# Designing a minibinder against a DUF4158 protein

The target is a DUF4158 domain-containing protein from Bacillaceae.

Target sequence: MPDELKLIQTKRGDTKLGFAVLFKFFQCEARFPYHKNEIPKSLIHYLAKQLFGNSDVFEQYNWTGRTISYHRTEIRNYFGFREVVNKL

Starting binder sequence: MSSIKEKKEILKKMEEKALKEPNSLREQKEIFKEAKEILKDEEDIFVTVMANFSISSSSPEGREKIRKLYDESMKKLEE

Folding the sequences together gives this model.
Amino acid sequence: MPDELKLIQTKRGDTKLGFAVLFKFFQCEARFPYHKNEIPKSLIHYLAKQLFGNSDVFEQYNWTGRTISYHRTEIRNYFGFREVVNKL
Amino acid sequence: MSSIKEKKEILKKMEEKALKEPNSLREQKEIFKEAKEILKDEEDIFVTVMANFSISSSSPEGREKIRKLYDESMKKLEE
């Protein structure tokens, strides 16, 4: 299992999909989305299917709270730490 | 709108990079940006290969998963 899947699996069920979407968006665009409507719905549906969840749960993810702030920091650290390792 | 040939070429390029680990965030962004434009009318295919780009190529099982994923994606292009 890739290390990113391990990190995603540590999240609560109600925030897991939101975290996964945020993670994959950042991996693809090298930035976070400015608004949730920027995220392709097909990405949300694909990730929901992989996590055996309902894509409607994505609407429960709070885009203005402390949880998303922590998730952004975790994702930045994950990719920043990985970039250092890849240089070696 | 990109041709079928161009779509197949970008999928082969993505597969090649996925089989070559590790890929930096910069390398991933570059290939994803190119693939997103070429596959913009094939969003389901793009999302599938992009979301699975991190499958490890260090084991025979991981390499086979990568090859199967891209073979299936190529087949979908022809449908």
């Amino acid at each position: 299992m890739p290390d990113e899947l391990k990190l995603i699996q540590t999240k609560r069920g109600d925030t897991k999909l939101g975290f996964a979407v945020l993670f994959k968006f950042f991996q693809c665009e090298a930035r976070f989305p400015y608004h949730k409507n920027e995220i392709p719905k097909s990405l949300i549906h694909y990730l929901a299917k992989q996590l055996f969840g309902n894509s409607d749960v994505f609407e429960q993810y709070n885009w203005t709270g402390r949880t998303i702030s922590y998730h952004r920091t975790e994702i930045r650290n994950y990719f920043g730490f990985r970039e250092v390792v890849n240089k070696l | 709108m990109s041709s079928i040939k161009e779509k197949k070429e970008i999928l082969k390029k993505m597969e090649e990079k996925a089989l070559k680990e590790p890929n930096s965030l910069r390398e991933q962004k570059e290939i994803f940006k190119e693939a997103k434009e070429i596959l913009k009318d094939e969003e389901d295919i793009f999302v599938t290969v992009m979301a699975n780009f991190s499958i490890s190529s260090s084991s025979p099982e991981g390499r086979e998963k990568i090859r199967k994923l891209y073979d299936e994606s190529m087949k979908k292009l022809e449908e």

All structures and effects on binding are predictions from a model, with no assay behind them.

## Mutant 1

Problem. The starting binder, our first template, has no reliable placement on the target, so its Lys29 (helix 2) and Thr48 (helix 3) have no assignable contacts. What do K29R and T48V do?

Solution. Predicted binding is improved, and this mutant becomes the template. Arg29 hydrogen-bonds to the backbone of target Phe26 and rests against target Ala30, while Val48 lies on target Tyr46. Arginine offers several hydrogen-bond donors, and valine presents a wholly nonpolar surface to the ring. Either or both could account for the gain.

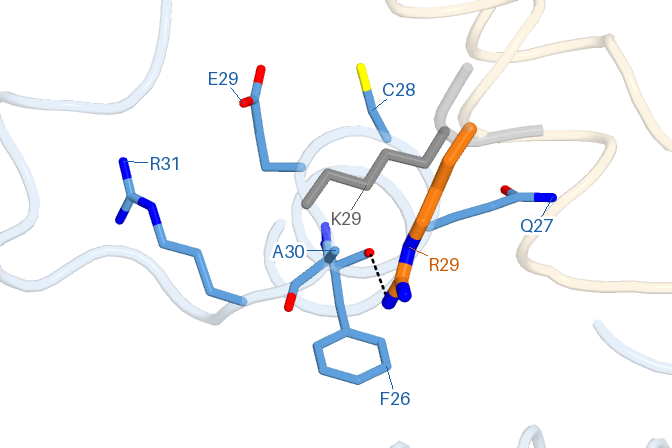
K29R beside target Phe26 through Arg31, with the old side chain gray, the new one orange and target residues blue. In every panel, a dashed line is a polar contact in that particular model; the discussion ignores those that don't recur across predictions.

## Mutant 2

Problem. Binder Ser24, in a loop, makes no lasting target contact, while Val48 sits against target Tyr46. How do S24D and V48M fare?

Solution. The mutant ranks worse in the prediction. Asp24 finds no partner, Met48 still meets target Tyr46, and the backbone of binder Met50 gains a hydrogen bond to target Lys24. These contacts do not explain the decline.

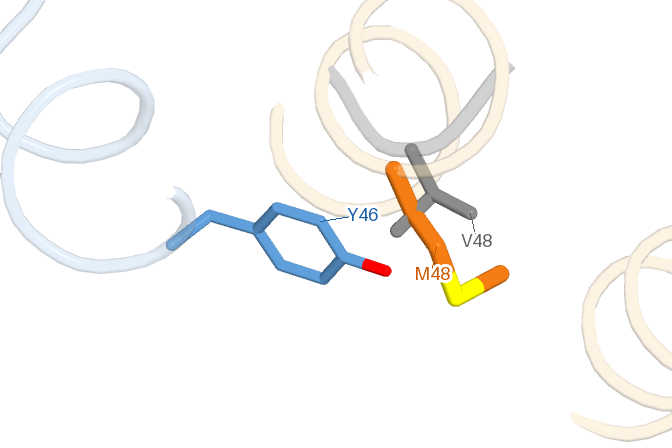
V48M next to target Tyr46.

## Mutant 3

Problem. Binder Asn23 is a loop residue with no regular partner, and Lys36 in helix 2 forms a salt bridge with target Glu29. What follows from N23Q and K36W?

Solution. Predicted binding is reduced, and the model cannot place the binder with confidence. Tryptophan cannot form the salt bridge, a plausible cause, although Gln23 may contribute.

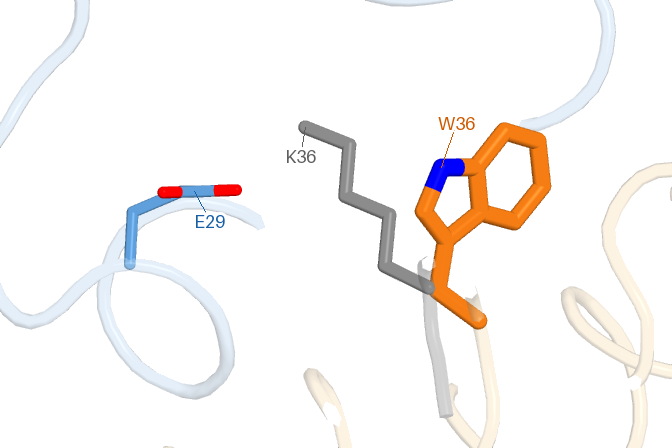
K36W near target Glu29.

## Mutant 4

Problem. Binder Ile55, in the loop after helix 3, has no consistent contact with the target. Does I55S matter?

Solution. The mutant is predicted to bind much more tightly and takes over as the template. Ser55 only grazes target Pro2, too little to explain the gain. Perhaps a small polar residue suits this loop better than a bulky hydrophobic one.

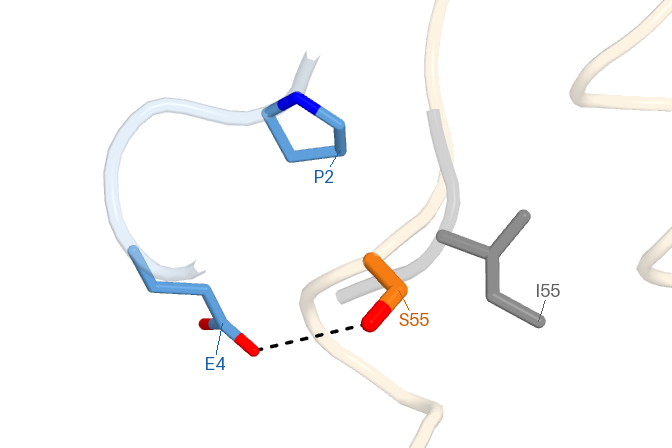
I55S with target Pro2 and Glu4.

## Mutant 5

Problem. Binder Arg29 now hydrogen-bonds to the backbone of target Phe26 and Gln27 and lies against target Gln27 and Ala30. Binder Met50, in helix 3, contacts target Cys28. What is the effect of R29I with M50E?

Solution. The pair comes out far behind in the prediction, and no dependable binding arrangement emerges. Isoleucine has no side-chain donors for the target backbone, and glutamate brings a charge to a nonpolar contact. Either could be responsible.

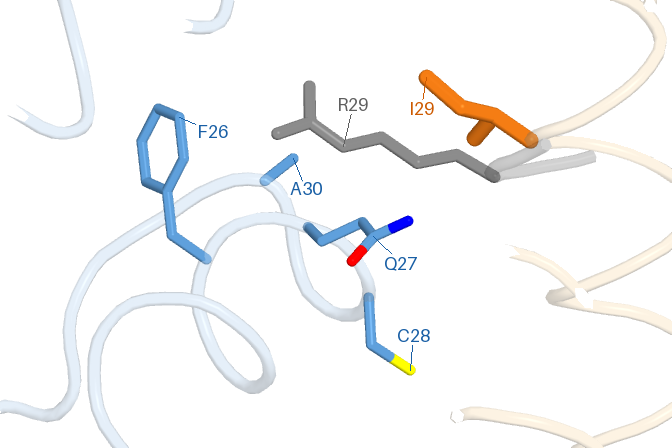
R29I laid onto the earlier design's pose, with target Phe26, Gln27, Cys28 and Ala30.

## Mutant 6

Problem. In binder helix 3, Glu43 hydrogen-bonds to and rests on target Ser42, and Asn52 hydrogen-bonds to target Tyr46. What happens with E43L and N52M?

Solution. Predicted binding is sharply reduced, and the binder's position becomes uncertain. Both replacements are nonpolar, so giving up two hydrogen bonds is a likely cause, though their shares cannot be separated.

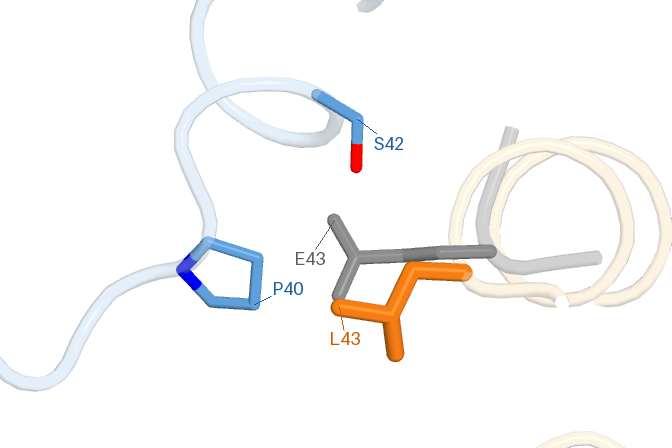
E43L beside target Pro40 and Ser42.

## Mutant 7

Problem. Along binder helix 2, Phe32 leans on target Cys28 and Lys36 pairs with target Glu29. How does a mutant with F32D and K36H compare?

Solution. It ranks far worse, with no trustworthy predicted docking. Aspartate replaces a large nonpolar ring with a small charged group, and histidine, shorter than lysine and mostly neutral, is a poor salt-bridge partner. Both mutations probably cost something.

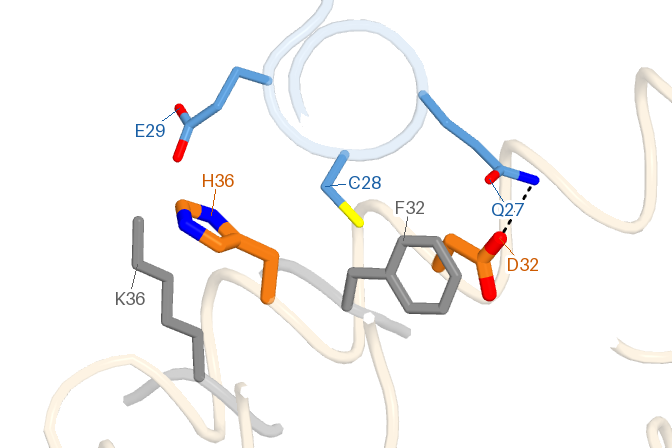
F32D and K36H with target Gln27, Cys28 and Glu29.

## Mutant 8

Problem. Binder Arg29 bonds to the backbone of target Phe26 and Gln27, and Val48 touches target Tyr46. What do the aromatic substitutions R29Y and V48W do?

Solution. They are expected to hurt considerably. Tyr29 lies against target Glu29 and Ala30 without arginine's hydrogen bonds, and Trp48 stays on target Tyr46.

The binder also shifts. Its Glu43 leaves target Ser42, its Met50 meets target Leu43, and its Ala51 backbone trades a hydrogen bond with target Lys24 for one with target Gln50. The larger rings may not fit the original arrangement.

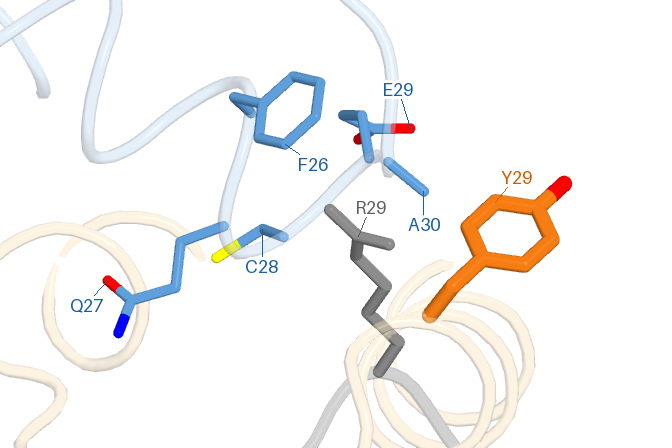
R29Y beside target Phe26 through Ala30.

## Mutant 9

Problem. Binder Ala51, in helix 3, touches target Tyr46 and makes a backbone hydrogen bond to target Lys24. Binder Ser54, in the following loop, hydrogen-bonds to target Glu4 and Gln27. What comes of A51V and S54T?

Solution. This mutant comes out ahead in the prediction and is the new template. Val51 keeps the backbone bond and nestles against target Lys24, Tyr46 and Leu47. Thr54 retains only the bond to target Glu4. Fuller packing by valine is a plausible explanation, but neither mutation is tested alone.

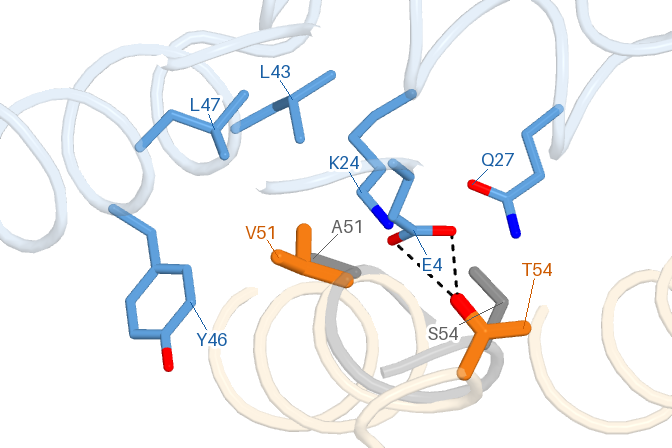
A51V and S54T among target Glu4, Lys24, Gln27, Leu43, Tyr46 and Leu47.

## Mutant 10

Problem. Binder Leu25, in helix 2, contacts target Gln27 and Phe79, and Glu43 engages target Ser42. How do the shorter side chains of L25V and E43D perform?

Solution. The mutant is predicted to bind more weakly. Val25 reaches only target Phe79, and Asp43 keeps the hydrogen bond to target Ser42 but loses the packing. Binder Arg29 also lets go of target Gln27. Side-chain length appears to matter at one or both positions.

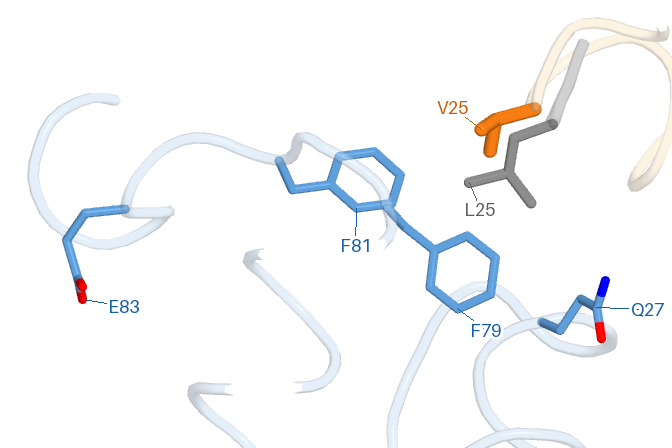
L25V with target Gln27, Phe79, Phe81 and Glu83.

## Mutant 11

Problem. Binder Lys36 makes its salt bridge with target Glu29. What does K36E do by itself?

Solution. Predicted binding is reduced. Glu36 puts a negative charge close to target Glu29, presumably turning attraction into repulsion. This single mutation supports a preference for positive charge here, consistent with the tryptophan and histidine mutants.

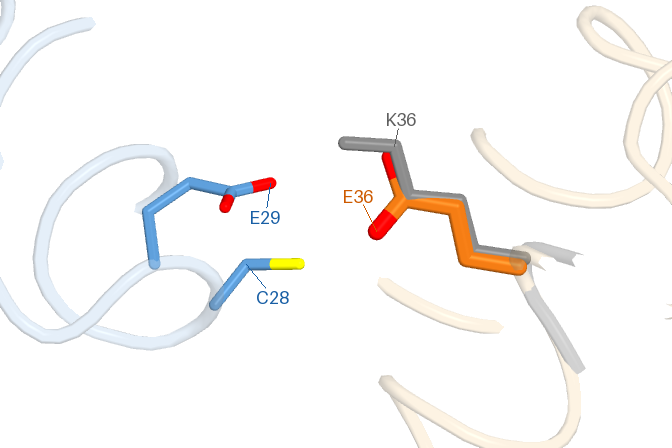
K36E near target Cys28 and Glu29.

## Mutant 12

Problem. Binder Leu25 lies against target Gln27 and Phe79, and Val51 sits among target Lys24, Tyr46 and Leu47. What is the result of L25K and V51Y?

Solution. The mutant falls far behind in the prediction, and the model settles on no convincing complex. Tyrosine may be too large for valine's space, and lysine may be a poor substitute for leucine's nonpolar contact.

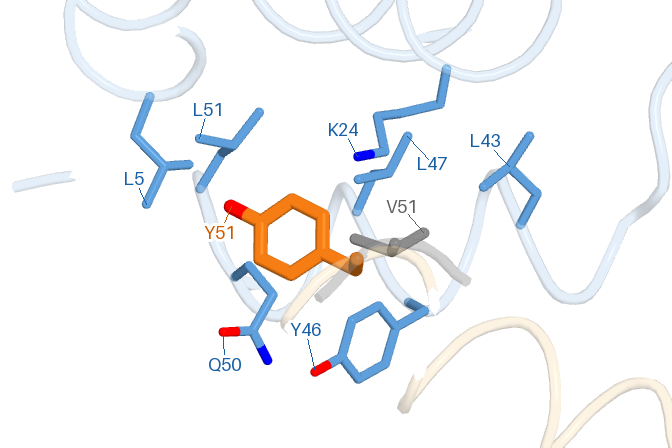
V51Y among target residues including Lys24, Leu43, Tyr46 and Leu47.

## Mutant 13

Problem. Binder Gln28, in helix 2, hydrogen-bonds to target Gln27, as Glu43 does to target Ser42. How does Q28R combined with E43L rank?

Solution. Predicted binding is greatly reduced. Arg28 merely brushes target Gln27 and Phe79, and Leu43 skims target Pro40 and Ser42, so both hydrogen bonds disappear. Binder Arg29 also loses its two bonds to the target backbone and its packing against target Gln27. The disruption of this polar network probably explains the drop.

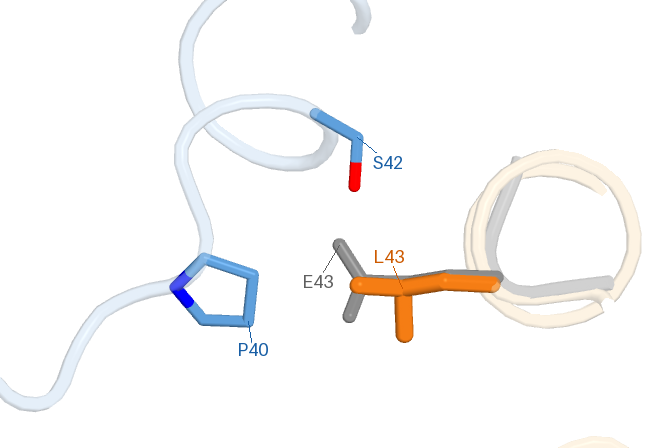
E43L with target Pro40 and Ser42.

## Mutant 14

Problem. Binder Ser24 now lightly touches target Asn86, while Val51 contacts target Lys24, Tyr46 and Leu47. What do S24I and V51I change?

Solution. The mutant is predicted to bind much more weakly. Ile24 only grazes target Glu83. Ile51 keeps valine's contacts and adds target Leu43, while binder Arg29 stops packing against target Gln27. The contacts leave so large a decline unexplained; crowding at position 51 or a nonpolar residue in the loop could contribute.

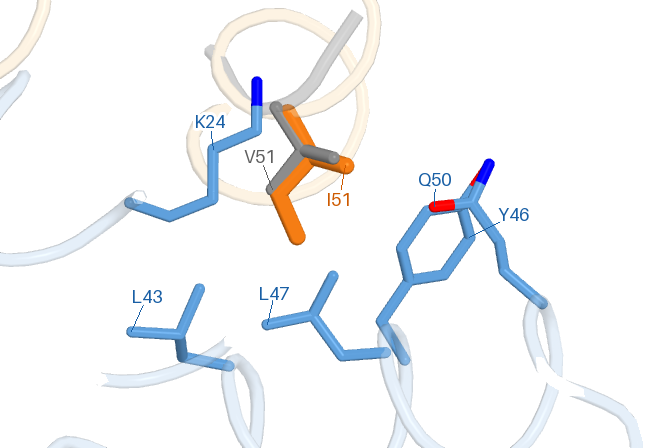
V51I among target Lys24, Leu43, Tyr46, Leu47 and Gln50.

## Mutant 15

Problem. Binder Phe46, in helix 3, rests on target Cys28. What is the effect of F46M?

Solution. It is expected to hurt badly. Met46 keeps no stable target contact, and binder Arg29 loses its packing against target Gln27, although binder Glu43 gains contact with target Pro40. A flexible chain apparently cannot replace the broad, rigid ring, even though both are hydrophobic.

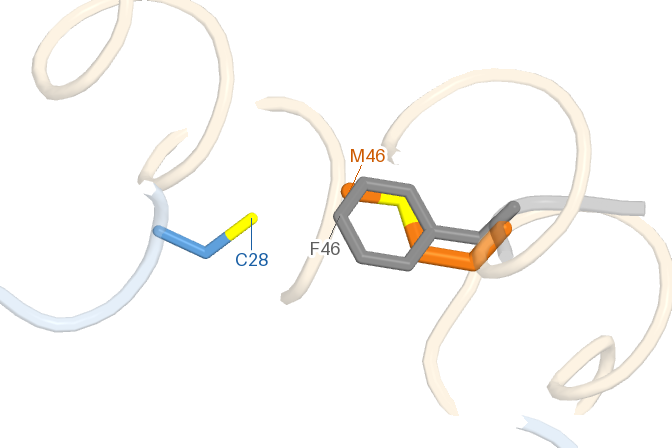
F46M beside target Cys28.

## Mutant 16

Problem. Binder loop residues Glu21 and Asn23 have no persistent target partners. What happens with E21G and N23M?

Solution. Predicted binding is essentially unchanged, so the template stays. Gly21 makes no regular contact, and Met23 just brushes target Asn86. These positions seem peripheral enough to tolerate quite different chemistry.

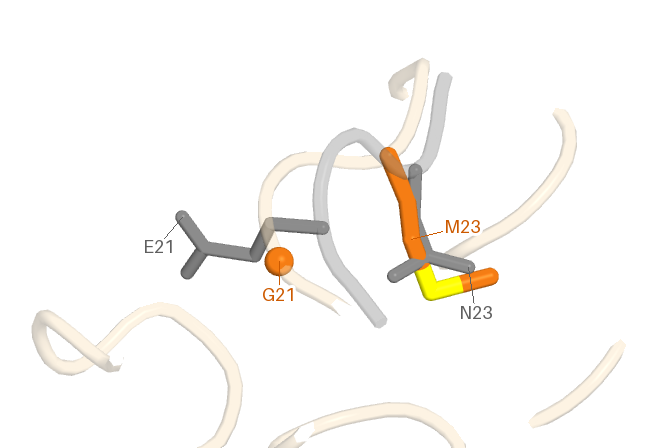
E21G and N23M, with no target residue close enough to be drawn.

## Mutant 17

Problem. Binder Arg29 bonds to the backbone of target Phe26 and Gln27 and lies against target Gln27 and Ala30. How does R29S alone fare?

Solution. It ranks far worse in the prediction. Ser29 hydrogen-bonds to the backbone of target Cys28 instead, and binder Leu25 gains contact with target Phe26. Neither appears to make up for arginine's reach and multiple donors, a combination that isoleucine and tyrosine also lack.

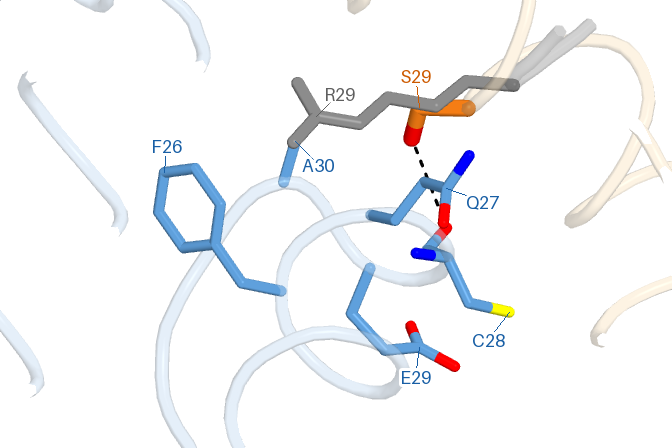
R29S beside target Phe26 through Ala30.

## Mutant 18

Problem. Binder Phe46 presses against target Cys28. What does F46Y, which adds a hydroxyl to the ring, do?

Solution. Predicted binding is reduced, though less severely than with methionine. The binder's Tyr46 makes only glancing contact with target Cys28. Keeping a ring seems to limit the damage, but the hydroxyl may prevent it from sitting closely.

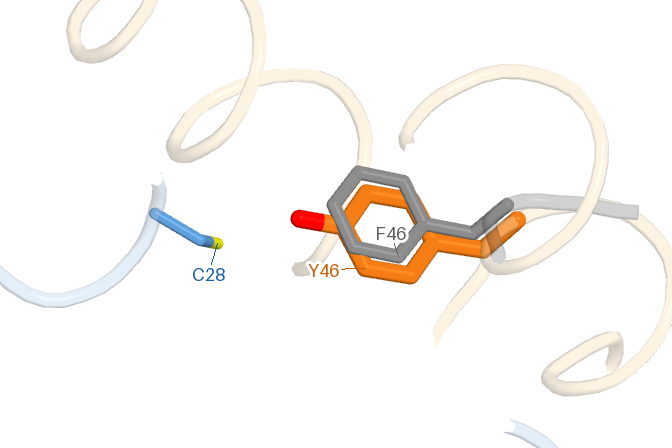
F46Y beside target Cys28.

## Mutant 19

Problem. Binder Met50 lies on target Cys28, while Arg67 in helix 4 has no sustained target contact. What follows from M50Q and R67K?

Solution. The mutant comes out well behind in the prediction, by a large margin. Gln50 still touches target Cys28 and adds a hydrogen bond to the backbone of target Lys24, while binder Arg29 loses its packing against target Gln27. Lys67 remains without a partner. A polar group at position 50 is the likelier cause, consistent with the glutamate mutant, though neither is tested alone.

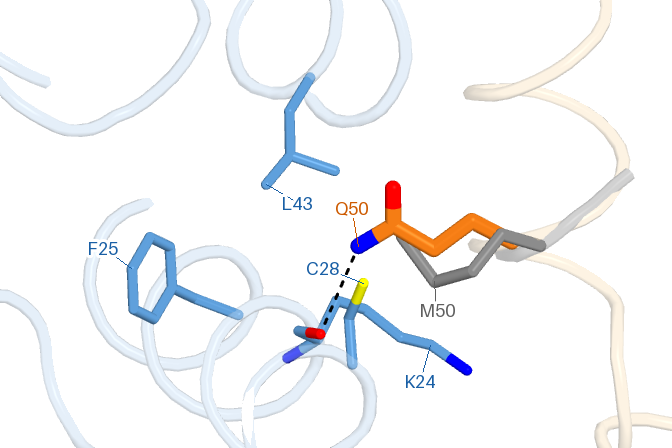
M50Q with target Lys24, Phe25, Cys28 and Leu43.

## The final design

The best design is mutant 9, which carries K29R, T48V, A51V, S54T and I55S. It ranks far better than the start, and its interface is predicted with confidence.

Final binder sequence: MSSIKEKKEILKKMEEKALKEPNSLREQREIFKEAKEILKDEEDIFVVVMVNFTSSSSSPEGREKIRKLYDESMKKLEE

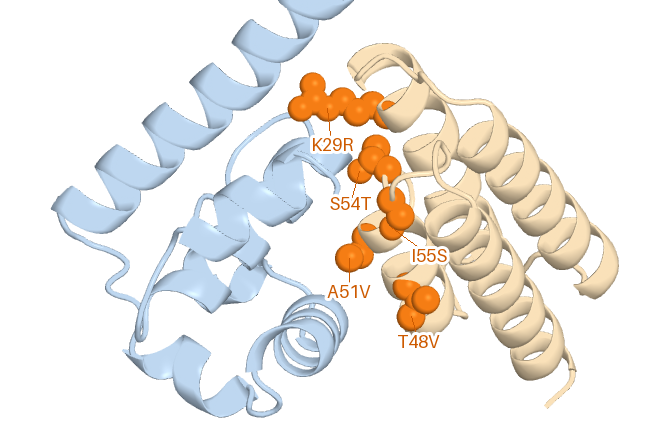
The final complex, with the target pale blue, the binder pale orange and side chains that differ from the start as orange spheres.

## What this target wants

Binder helices 2 and 3 carry the predicted interface. On helix 2, the predictions favor arginine at 29 for the backbone of target Phe26 and Gln27, and a positive charge at 36 for target Glu29. Around target Cys28 they favor nonpolar side chains, most clearly Phe46, together with Phe32 and Met50.

Binder Val47, Val48 and Val51 cover target Tyr46 and its neighbors, and Leu25 reaches target Phe79. Binder Gln28, Glu43, Asn52 and Thr54 hydrogen-bond to target Gln27, Ser42, Tyr46 and Glu4, respectively. Val47 is never varied, and apart from Arg29, Lys36 and Phe46, these preferences rest on paired mutations. Serine is strongly favored over isoleucine at binder position 55, despite making little contact.

The predictions argue against replacing binder Arg29 or Phe46 and against a negative charge at 36. More tentatively, they disfavor polar residues at 32 and 50, side chains larger than valine at 48 and 51, and nonpolar replacements at 43 and 52.